The target was the UPF0122 protein SAMEA4364220_00652 from Negativicutes: MLEKFLHMSALFDFYGPLLTDKQNRCLQMHLFEDFSLSEISAELGISRQAVYDMLKRSEQLMQQYEDKLGLAARSIKEKKELSSILNDLTQIEQEIHDDRLNNIIERISVLTSDSKEA

The starting binder was a nanobody of 125 residues: QVQLVESGGGLVQAGGSLRLSCAASGFTDDPYAMAWFRRAPGKEREFVAAIDLSGGSTYYADSVKGRFTISRDHAKNTVSLQMNSLRPEDTAVYYCAASTIYIHHISDKDEYAYWGQGTRVTVSA

Computed backbone of the complex, before any changes:
């Protein structure tokens, strides 16, 4: 459940803007606002079956984009490696106490944070 | 076209056992989840059990936990519900359900798009 949510969230971060406005809003309500299919149906004024079909198509499109582009997988791998480097640099900084190293640590921390999405 | 076919329902004495089966066909993508719901006369459908087909995790309503077991059969997209220690309150039409999209709440009937026609289970006192 959590693992599937994180996967869909990562796909939406990269490929959500490539979906139609309706698809994007439908996915946002379902993934992030915890709307049920019936609640989305009422909100958008379409049948529950149409909501289901839209979600299914949207999930399939995002997976097709990821199959070709691999942006979500690459981002996860890069953030994992940068986090490992940051941990190593932090350990070295605790021994050396060099202001230049502190600055490098801060610069890498910015690259691995999610602040750009806020 | 997608079909879910339940089988194995019938009449059984209280304390007895019954095994339901659900065969799914016509899916272009494998389902993420399959579940059993039931409806007693005059009541809404209620959750019984579900299995997450990607991870194999199983989920049960409190009223059946320890008595019912959901499992995946070797046949593709086929699930079974072993029902032991049956009680008269288990009397209902049992429905198989499936979803091919992400599900937030595996026990919420609104999250499932595909439904079988149901199989009747009657438990006599």
């Amino acid at each position: 459940m959590l693992e599937k949510f994180l996967h869909m969230s990562a796909l939406f971060d990269f490929y959500g803007p490539l979906l139609t406005d309706k698809q994007n809003r439908c996915l946002q309500m379902h993934l992030f606002e915890d709307f049920s299919l019936s609640e989305i149906s009422a909100e958008l004024g379409i049948s529950r079956q149409a909501v289901y079909d839209m979600l299914k198509r949207s999930e399939q499109l995002m997976q097709q984009y990821e199959d070709k582009l691999g942006l979500a997988a690459r981002s996860i791998k890069e953030k994992k490696e940068l986090s490992s480097i940051l941990n190593d640099l932090t350990q070295i900084e605790q021994e050396i106490h060099d202001d230049r190293l502190n600055n490098i640590i801060e610069r890498i921390s910015v690259l691995t944070s999610d602040s750009k999405e806020a | 076209q997608v079909q879910l076919v339940e089988s194995g329902g019938g009449l059984v004495q209280a304390g007895g056992s019954l095994r339901l089966s659900c065969a799914a066909s016509g899916f272009t993508d494998d389902p993420y989840a399959m579940a059993w719901f039931r409806r007693a006369p005059g009541k809404e459908r209620e959750f019984v059990a579900a299995i997450d087909l990607s991870g194999g995790s199983t989920y049960y309503a409190d009223s059946v936990k320890g008595r019912f077991t959901i499992s995946r059969d070797h046949a593709k997209n086929t699930v079974s519900l072993q029902m032991n220690s049956l009680r008269p309150e288990d009397t209902a039409v049992y429905y198989c359900a499936a979803s091919t999209i992400y599900i937030h709440h595996i026990s919420d009937k609104d999250e499932y798009a595909y439904w079988g026609q149901g199989t009747r289970v009657t438990v006599s006192a």

The site lay mostly on target helices, with a loop contributing D34 and S36. The nanobody reached it chiefly through CDR3, which ran across target F5, M8, L31, L37 and Y52, among charged neighbours such as K4, R48, K56 and E59. Residues are numbered sequentially along each chain, not by an antibody scheme. All structures and binding effects described here, however plausible, were computed rather than measured. Each variant was made from the best design so far, called the working design.

## Position 101

I101->G removed a binder side chain that lay against target L37, Y52, L55, K56 and E59. The substitution was predicted to make a looser binder than the starting design. No reliable pose emerged, so the new contacts were uncertain, but glycine probably left a hydrophobic surface uncovered and made the loop more flexible. Isoleucine stayed.

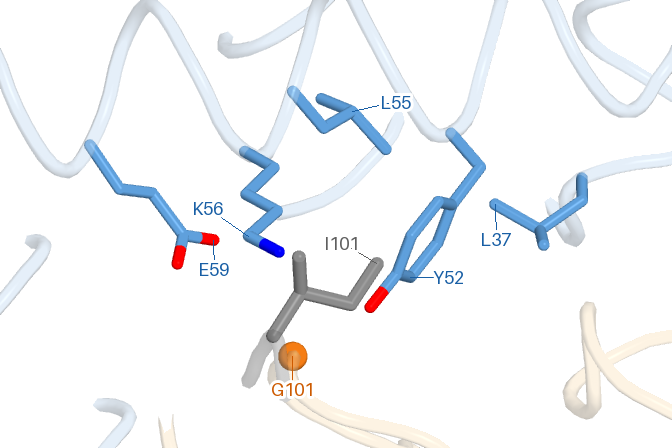
I101->G beside target L37, Y52, L55, K56 and E59, with the old side chain gray, the new one orange and target residues blue. These views use one predicted model apiece and draw its polar contacts as dashes; the discussion ignores those that don't recur across predictions.

## Arginine at 104

H104->R replaced a histidine that only grazed target M1, H30, L31 and D34. This variant showed a gain in predicted affinity and became the working design. Arginine rested on target H30 and D34, formed a salt bridge with D34 and hydrogen-bonded to the F35 backbone. Its reach and positive charge probably suited this acidic loop.

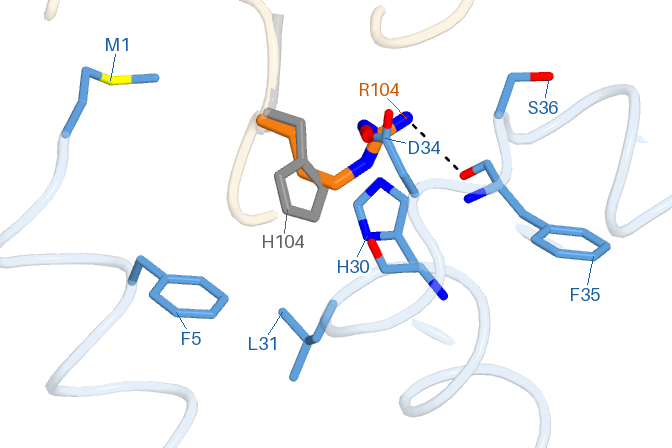
H104->R with target H30, D34, F35 and their neighbours.

## Threonine at 104

R104->T exchanged that arginine, which touched target H30, D34 and F35, for a short polar residue. Modelled binding went down, and arginine was retained. Threonine touched and hydrogen-bonded to target H30 but no longer held D34 or F35, consistent with a need for length and charge.

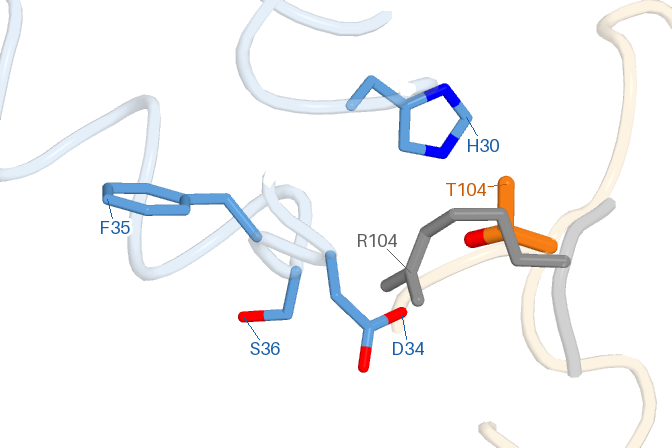
R104->T near target H30, D34, F35 and S36.

## Position 110

D110->G removed an aspartate that hydrogen-bonded to target S36, L37 and S38 and formed a salt bridge with R48. The variant was expected to bind more loosely and was set aside. Its pose was too uncertain to interpret. Lost contacts or a slacker backbone could have been responsible, so the result did not establish a need for the charge itself.

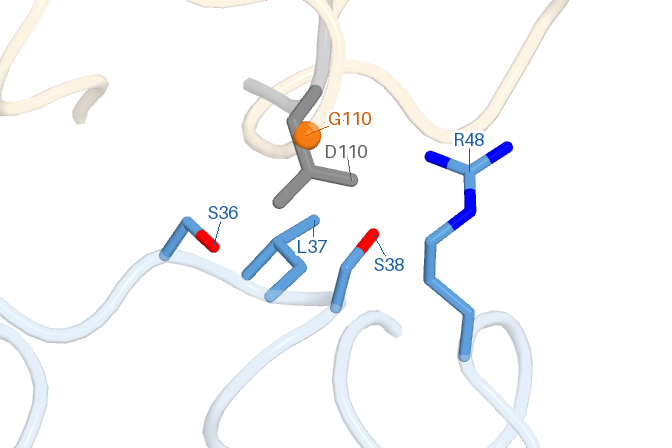
D110->G beside target S36, L37, S38 and R48.

## Positions 99 and 100

S99->T and T100->E came together. Binder S99 had only brushed target Y52, whereas T100 hydrogen-bonded to it through both backbone and side chain. The pair was predicted to make a far tighter binder, and both were carried forward.

Binder T99 remained marginal, while E100 kept the bonds to target Y52 and added packing and a salt bridge with K56. Elsewhere, binder E111 gained a bond to the target L37 backbone. The new charge pair was the likeliest explanation, although neither substitution was tested alone.

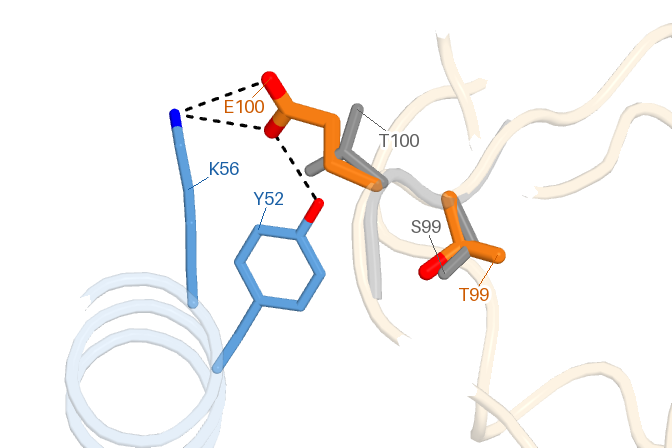
T100->E and S99->T with target Y52 and K56.

## Positions 55, 102 and 103

G55->D, Y102->F and I103->T were combined. Binder Y102 had nestled among target K4, F5, M8 and L31, its backbone bonded to E59, while the other two scarcely met the target. Computed affinity rose, and this became the working design.

Phenylalanine preserved those contacts and added target M1, while binder D55 and T103 stayed peripheral. Shedding the hydroxyl may have suited the largely nonpolar pocket, but the gain belonged to the three substitutions jointly.

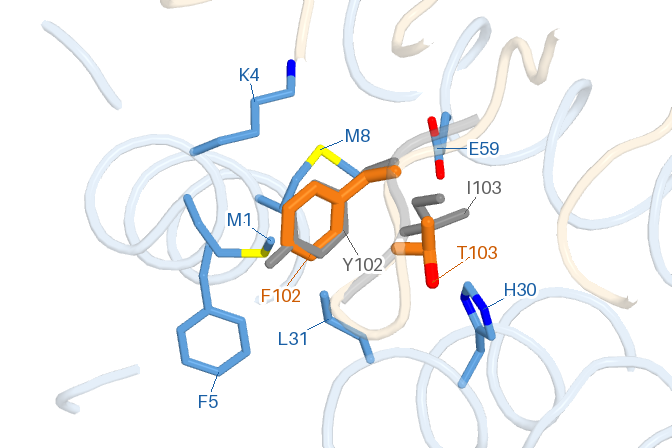
Y102->F and I103->T among target M1, K4, F5, M8, H30, L31 and E59.

## Positions 99, 102 and 104

T99->S, F102->Y and R104->H restored three starting residues. Binder T99 had been marginal, F102 had occupied the pocket, and R104 had paired with target D34. Predicted binding fell, and the reversions were rejected. Histidine still touched target F5 and L31 but made no salt bridge, and neither it nor tyrosine packed against M1. Either loss could have contributed.

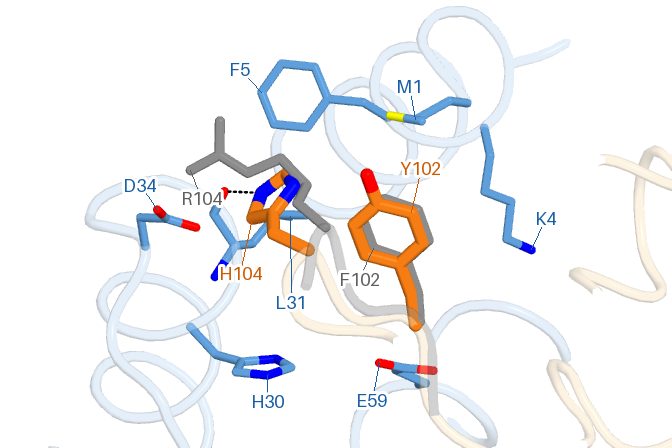
F102->Y and R104->H with target M1, F5, L31, D34 and nearby residues.

## Position 109

K109->Y replaced a lysine in only glancing contact with target R48. The variant was expected to bind much like the working design and was not adopted. Tyrosine engaged R48 no more closely, suggesting that this position lay outside the functional interface.

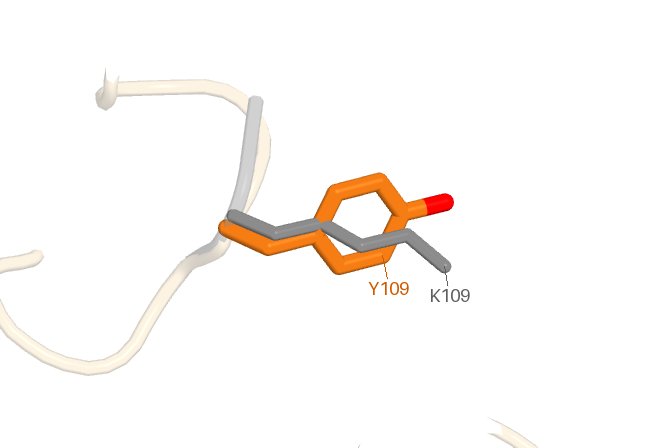
K109->Y, with no target residue close enough to be drawn.

## Positions 99 and 102

T99->M and F102->P altered the threonine near target Y52 and the ring seated among M1, K4, F5, M8 and L31. They were predicted to make a far looser binder and were discarded. Proline lost target M1 and L31, and neighbouring binder residues E100 and I101 also gave up contacts. Its constrained backbone may have distorted this stretch of CDR3, though methionine could have shared the blame.

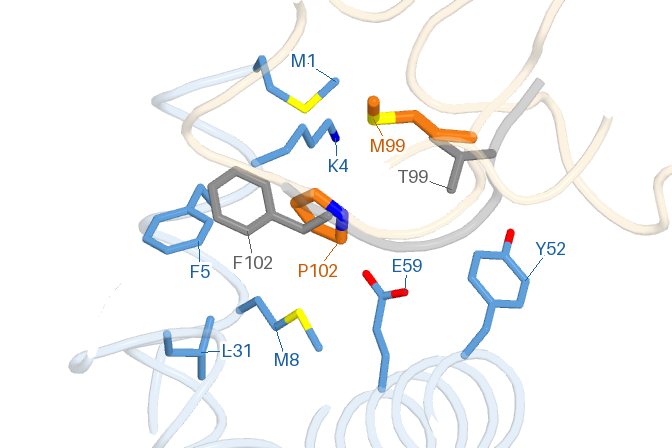
F102->P and T99->M with target M1, F5, L31, Y52 and their neighbours.

## Positions 108 and 110

D108->G and D110->S removed two binder carboxylates. The first had skimmed target S36, and the second had bonded to L37, S38 and R48. The variant showed essentially no change in computed affinity, so the working design stood.

Serine kept a hydrogen bond to the target S38 backbone and lay against S38 and R48, while new hydrogen bonds appeared elsewhere. The salt bridge thus seemed dispensable in this setting, with a small polar side chain perhaps supplying what glycine at 110 had not.

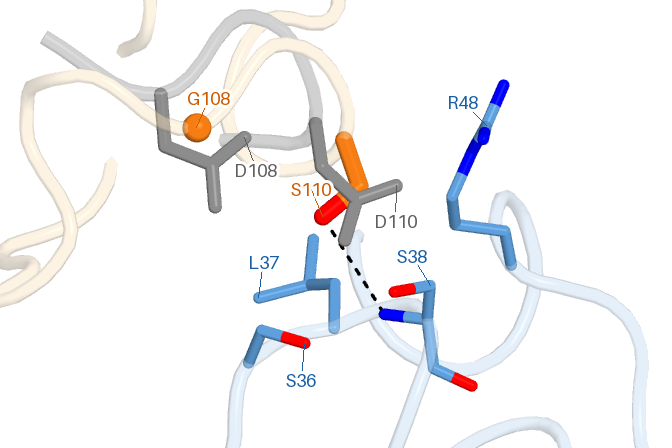
D110->S and D108->G near target S36, L37, S38 and R48.

## Positions 52, 105 and 111

D52->F, H105->S and E111->Y were made together. Binder D52 had no stable contact by this stage, whereas H105 hydrogen-bonded to target D34 and E111 to target H30. Modelled binding declined, and none was kept. The new phenylalanine reached target M1 and the tyrosine met H30, F35 and L37, but serine let go of D34. The added aromatic packing apparently failed to repay the lost polar contacts.

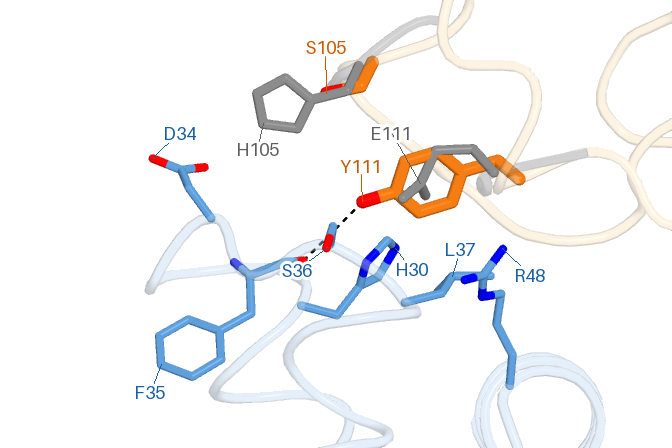
E111->Y and H105->S with target H30, D34, F35, L37 and nearby residues.

## Positions 32, 109 and 113

Y32->R, K109->N and A113->S changed two fringe residues of the binder and an alanine resting on target Y52. The variant was expected to bind about as tightly as the working design, which was retained. Arginine formed a salt bridge with target E59, serine added a hydrogen bond to Q49, and asparagine stayed marginal. Such polar contacts may have done little more than replace interactions with water.

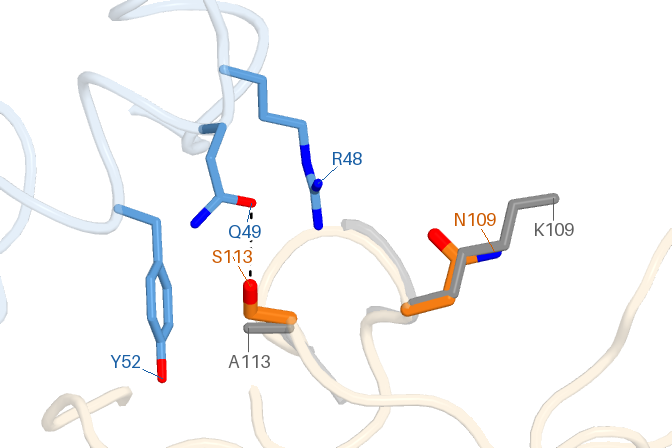
A113->S and K109->N near target R48, Q49 and Y52.

## Aspartate at 114

Y114->D replaced a binder ring that leaned on target Y52. It was predicted to make the binder neither tighter nor looser and was not carried forward. Aspartate hardly reached Y52, which suggested that the ring's packing had contributed little.

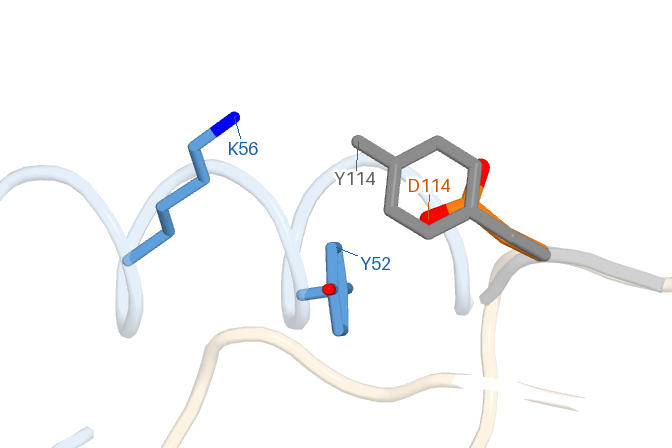
Y114->D with target Y52 and K56.

## Positions 111 and 112

E111->R and Y112->D changed a glutamate bonded to target H30 and a tyrosine whose backbone bonded to target R48. The variant showed a large loss of predicted affinity and was dropped.

Arginine formed a salt bridge with target E39, and aspartate formed another with R48. However, the pose shifted, and binder E100 lost its hold on target K56 and its backbone bond to Y52. The new pairs probably came at the expense of a more valuable arrangement.

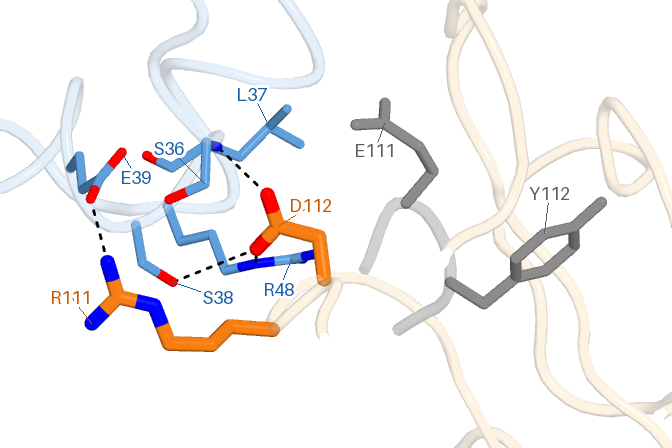
Y112->D and E111->R near target S36, L37, S38, E39 and R48, with the old binder laid onto the new pose.

## Positions 102, 113 and 114

F102->L, A113->G and Y114->W altered the pocket phenylalanine and two binder residues lying against target Y52. Computed binding went down, and the working design stayed. Leucine kept most pocket contacts but lost target M1, while glycine and tryptophan made little contact with Y52. Thinner packing in either place could have explained the decline.

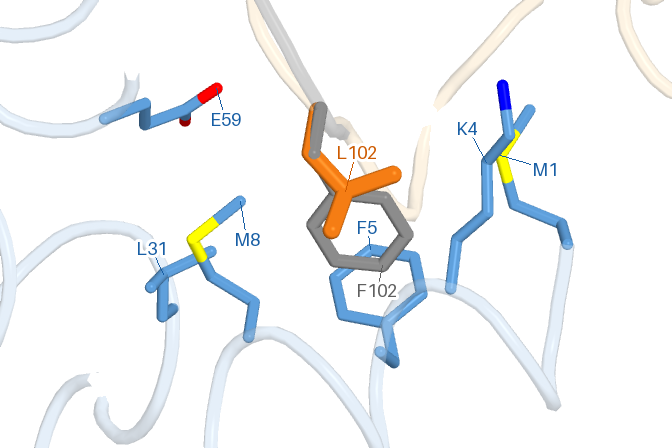
F102->L among target M1, K4, F5, M8, L31 and E59.

## Phenylalanine at 114

Y114->F removed the hydroxyl from the ring beside target Y52. The variant was expected to bind like the working design, and tyrosine was kept. Phenylalanine made the same contact, so the hydroxyl appeared unimportant.

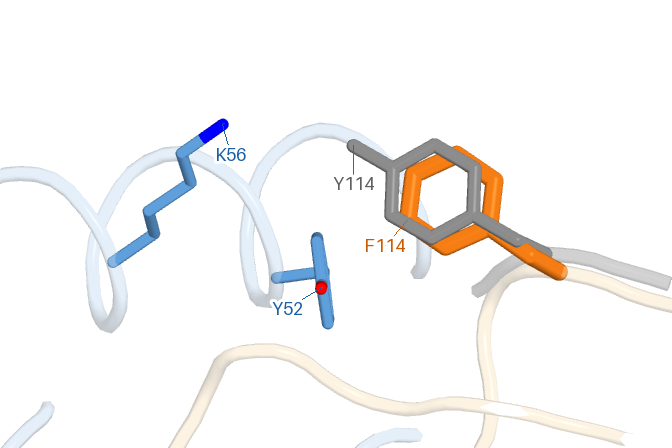
Y114->F with target Y52 and K56.

## Positions 100 and 102

E100->V and F102->Y changed the glutamate that engaged target Y52 and K56, along with the ring in the pocket. The pair was predicted to make a far looser binder and was rejected. Valine still touched both target residues but lacked the salt bridge and side-chain hydrogen bond, and tyrosine lost target M1. This supported a role for the carboxylate without isolating it.

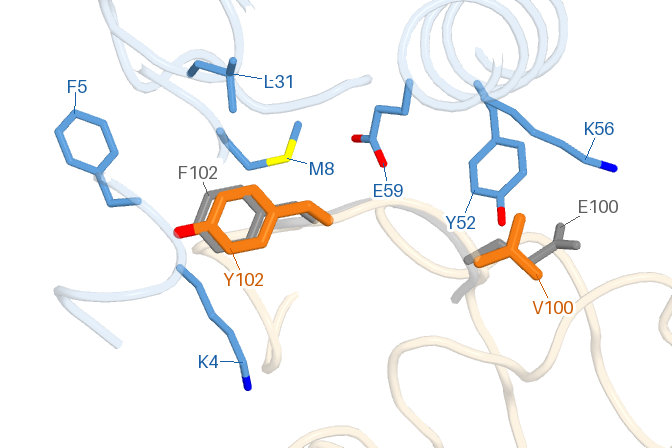
F102->Y and E100->V with target F5, M8, L31, Y52, K56 and their neighbours.

## Glutamate at 102

F102->E put a charge in place of the ring surrounded by target M1, K4, F5, M8 and L31. The variant showed a loss of modelled affinity, and phenylalanine remained. Glutamate touched target K4 and F5 and hydrogen-bonded to the F5 backbone, but left M1, M8 and L31. A carboxylate was probably a poor match for those nonpolar walls.

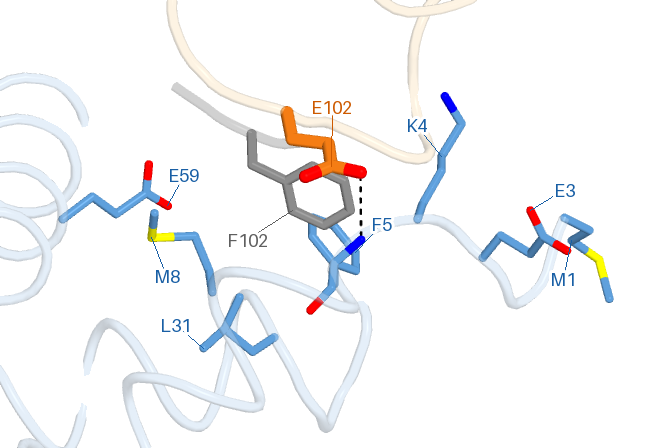
F102->E among target M1, E3, K4, F5, M8, L31 and E59.

## What the target favored

The best design overall carried G55->D, S99->T, T100->E, Y102->F, I103->T and H104->R. It was predicted to bind far better than the starting nanobody, and its interface was modelled with confidence.

Its sequence was: QVQLVESGGGLVQAGGSLRLSCAASGFTDDPYAMAWFRRAPGKEREFVAAIDLSDGSTYYADSVKGRFTISRDHAKNTVSLQMNSLRPEDTAVYYCAATEIFTRHISDKDEYAYWGQGTRVTVSA

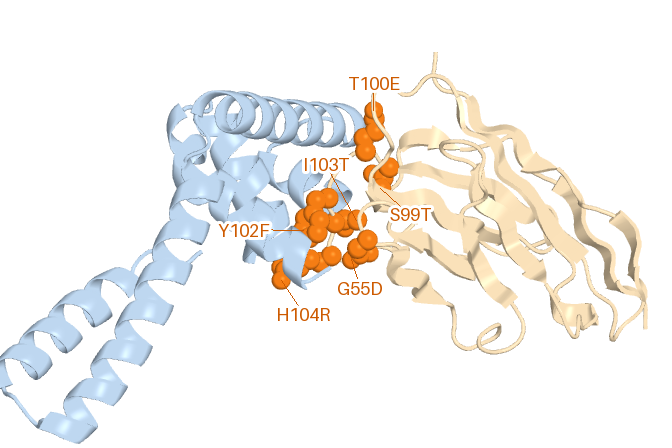
The whole final complex, with the target pale blue, the binder pale orange and side chains that differ from the start as orange spheres.

The predictions favored an interface carried by a short stretch of CDR3. They pointed to glutamate at binder position 100, facing target K56 and Y52; a hydrophobic side chain such as isoleucine at 101, against target L37, Y52 and L55; and phenylalanine at 102, in the pocket lined by target M1, F5, M8 and L31. At 104 they favored arginine, long enough to pair with target D34. The evidence for position 100, and for phenylalanine over tyrosine or leucine, came only from combined substitutions.

Around this core, the predictions supported a small polar residue at binder position 110, either aspartate or serine, and, less directly, keeping H105, E111 and Y112. Positions 109 and 114 tolerated change without benefit. They disfavored glycine at 101 or 110, a shorter neutral residue at 104, an acid or probably proline at 102, and new salt bridges gained at the cost of pulling binder E100 away from target K56.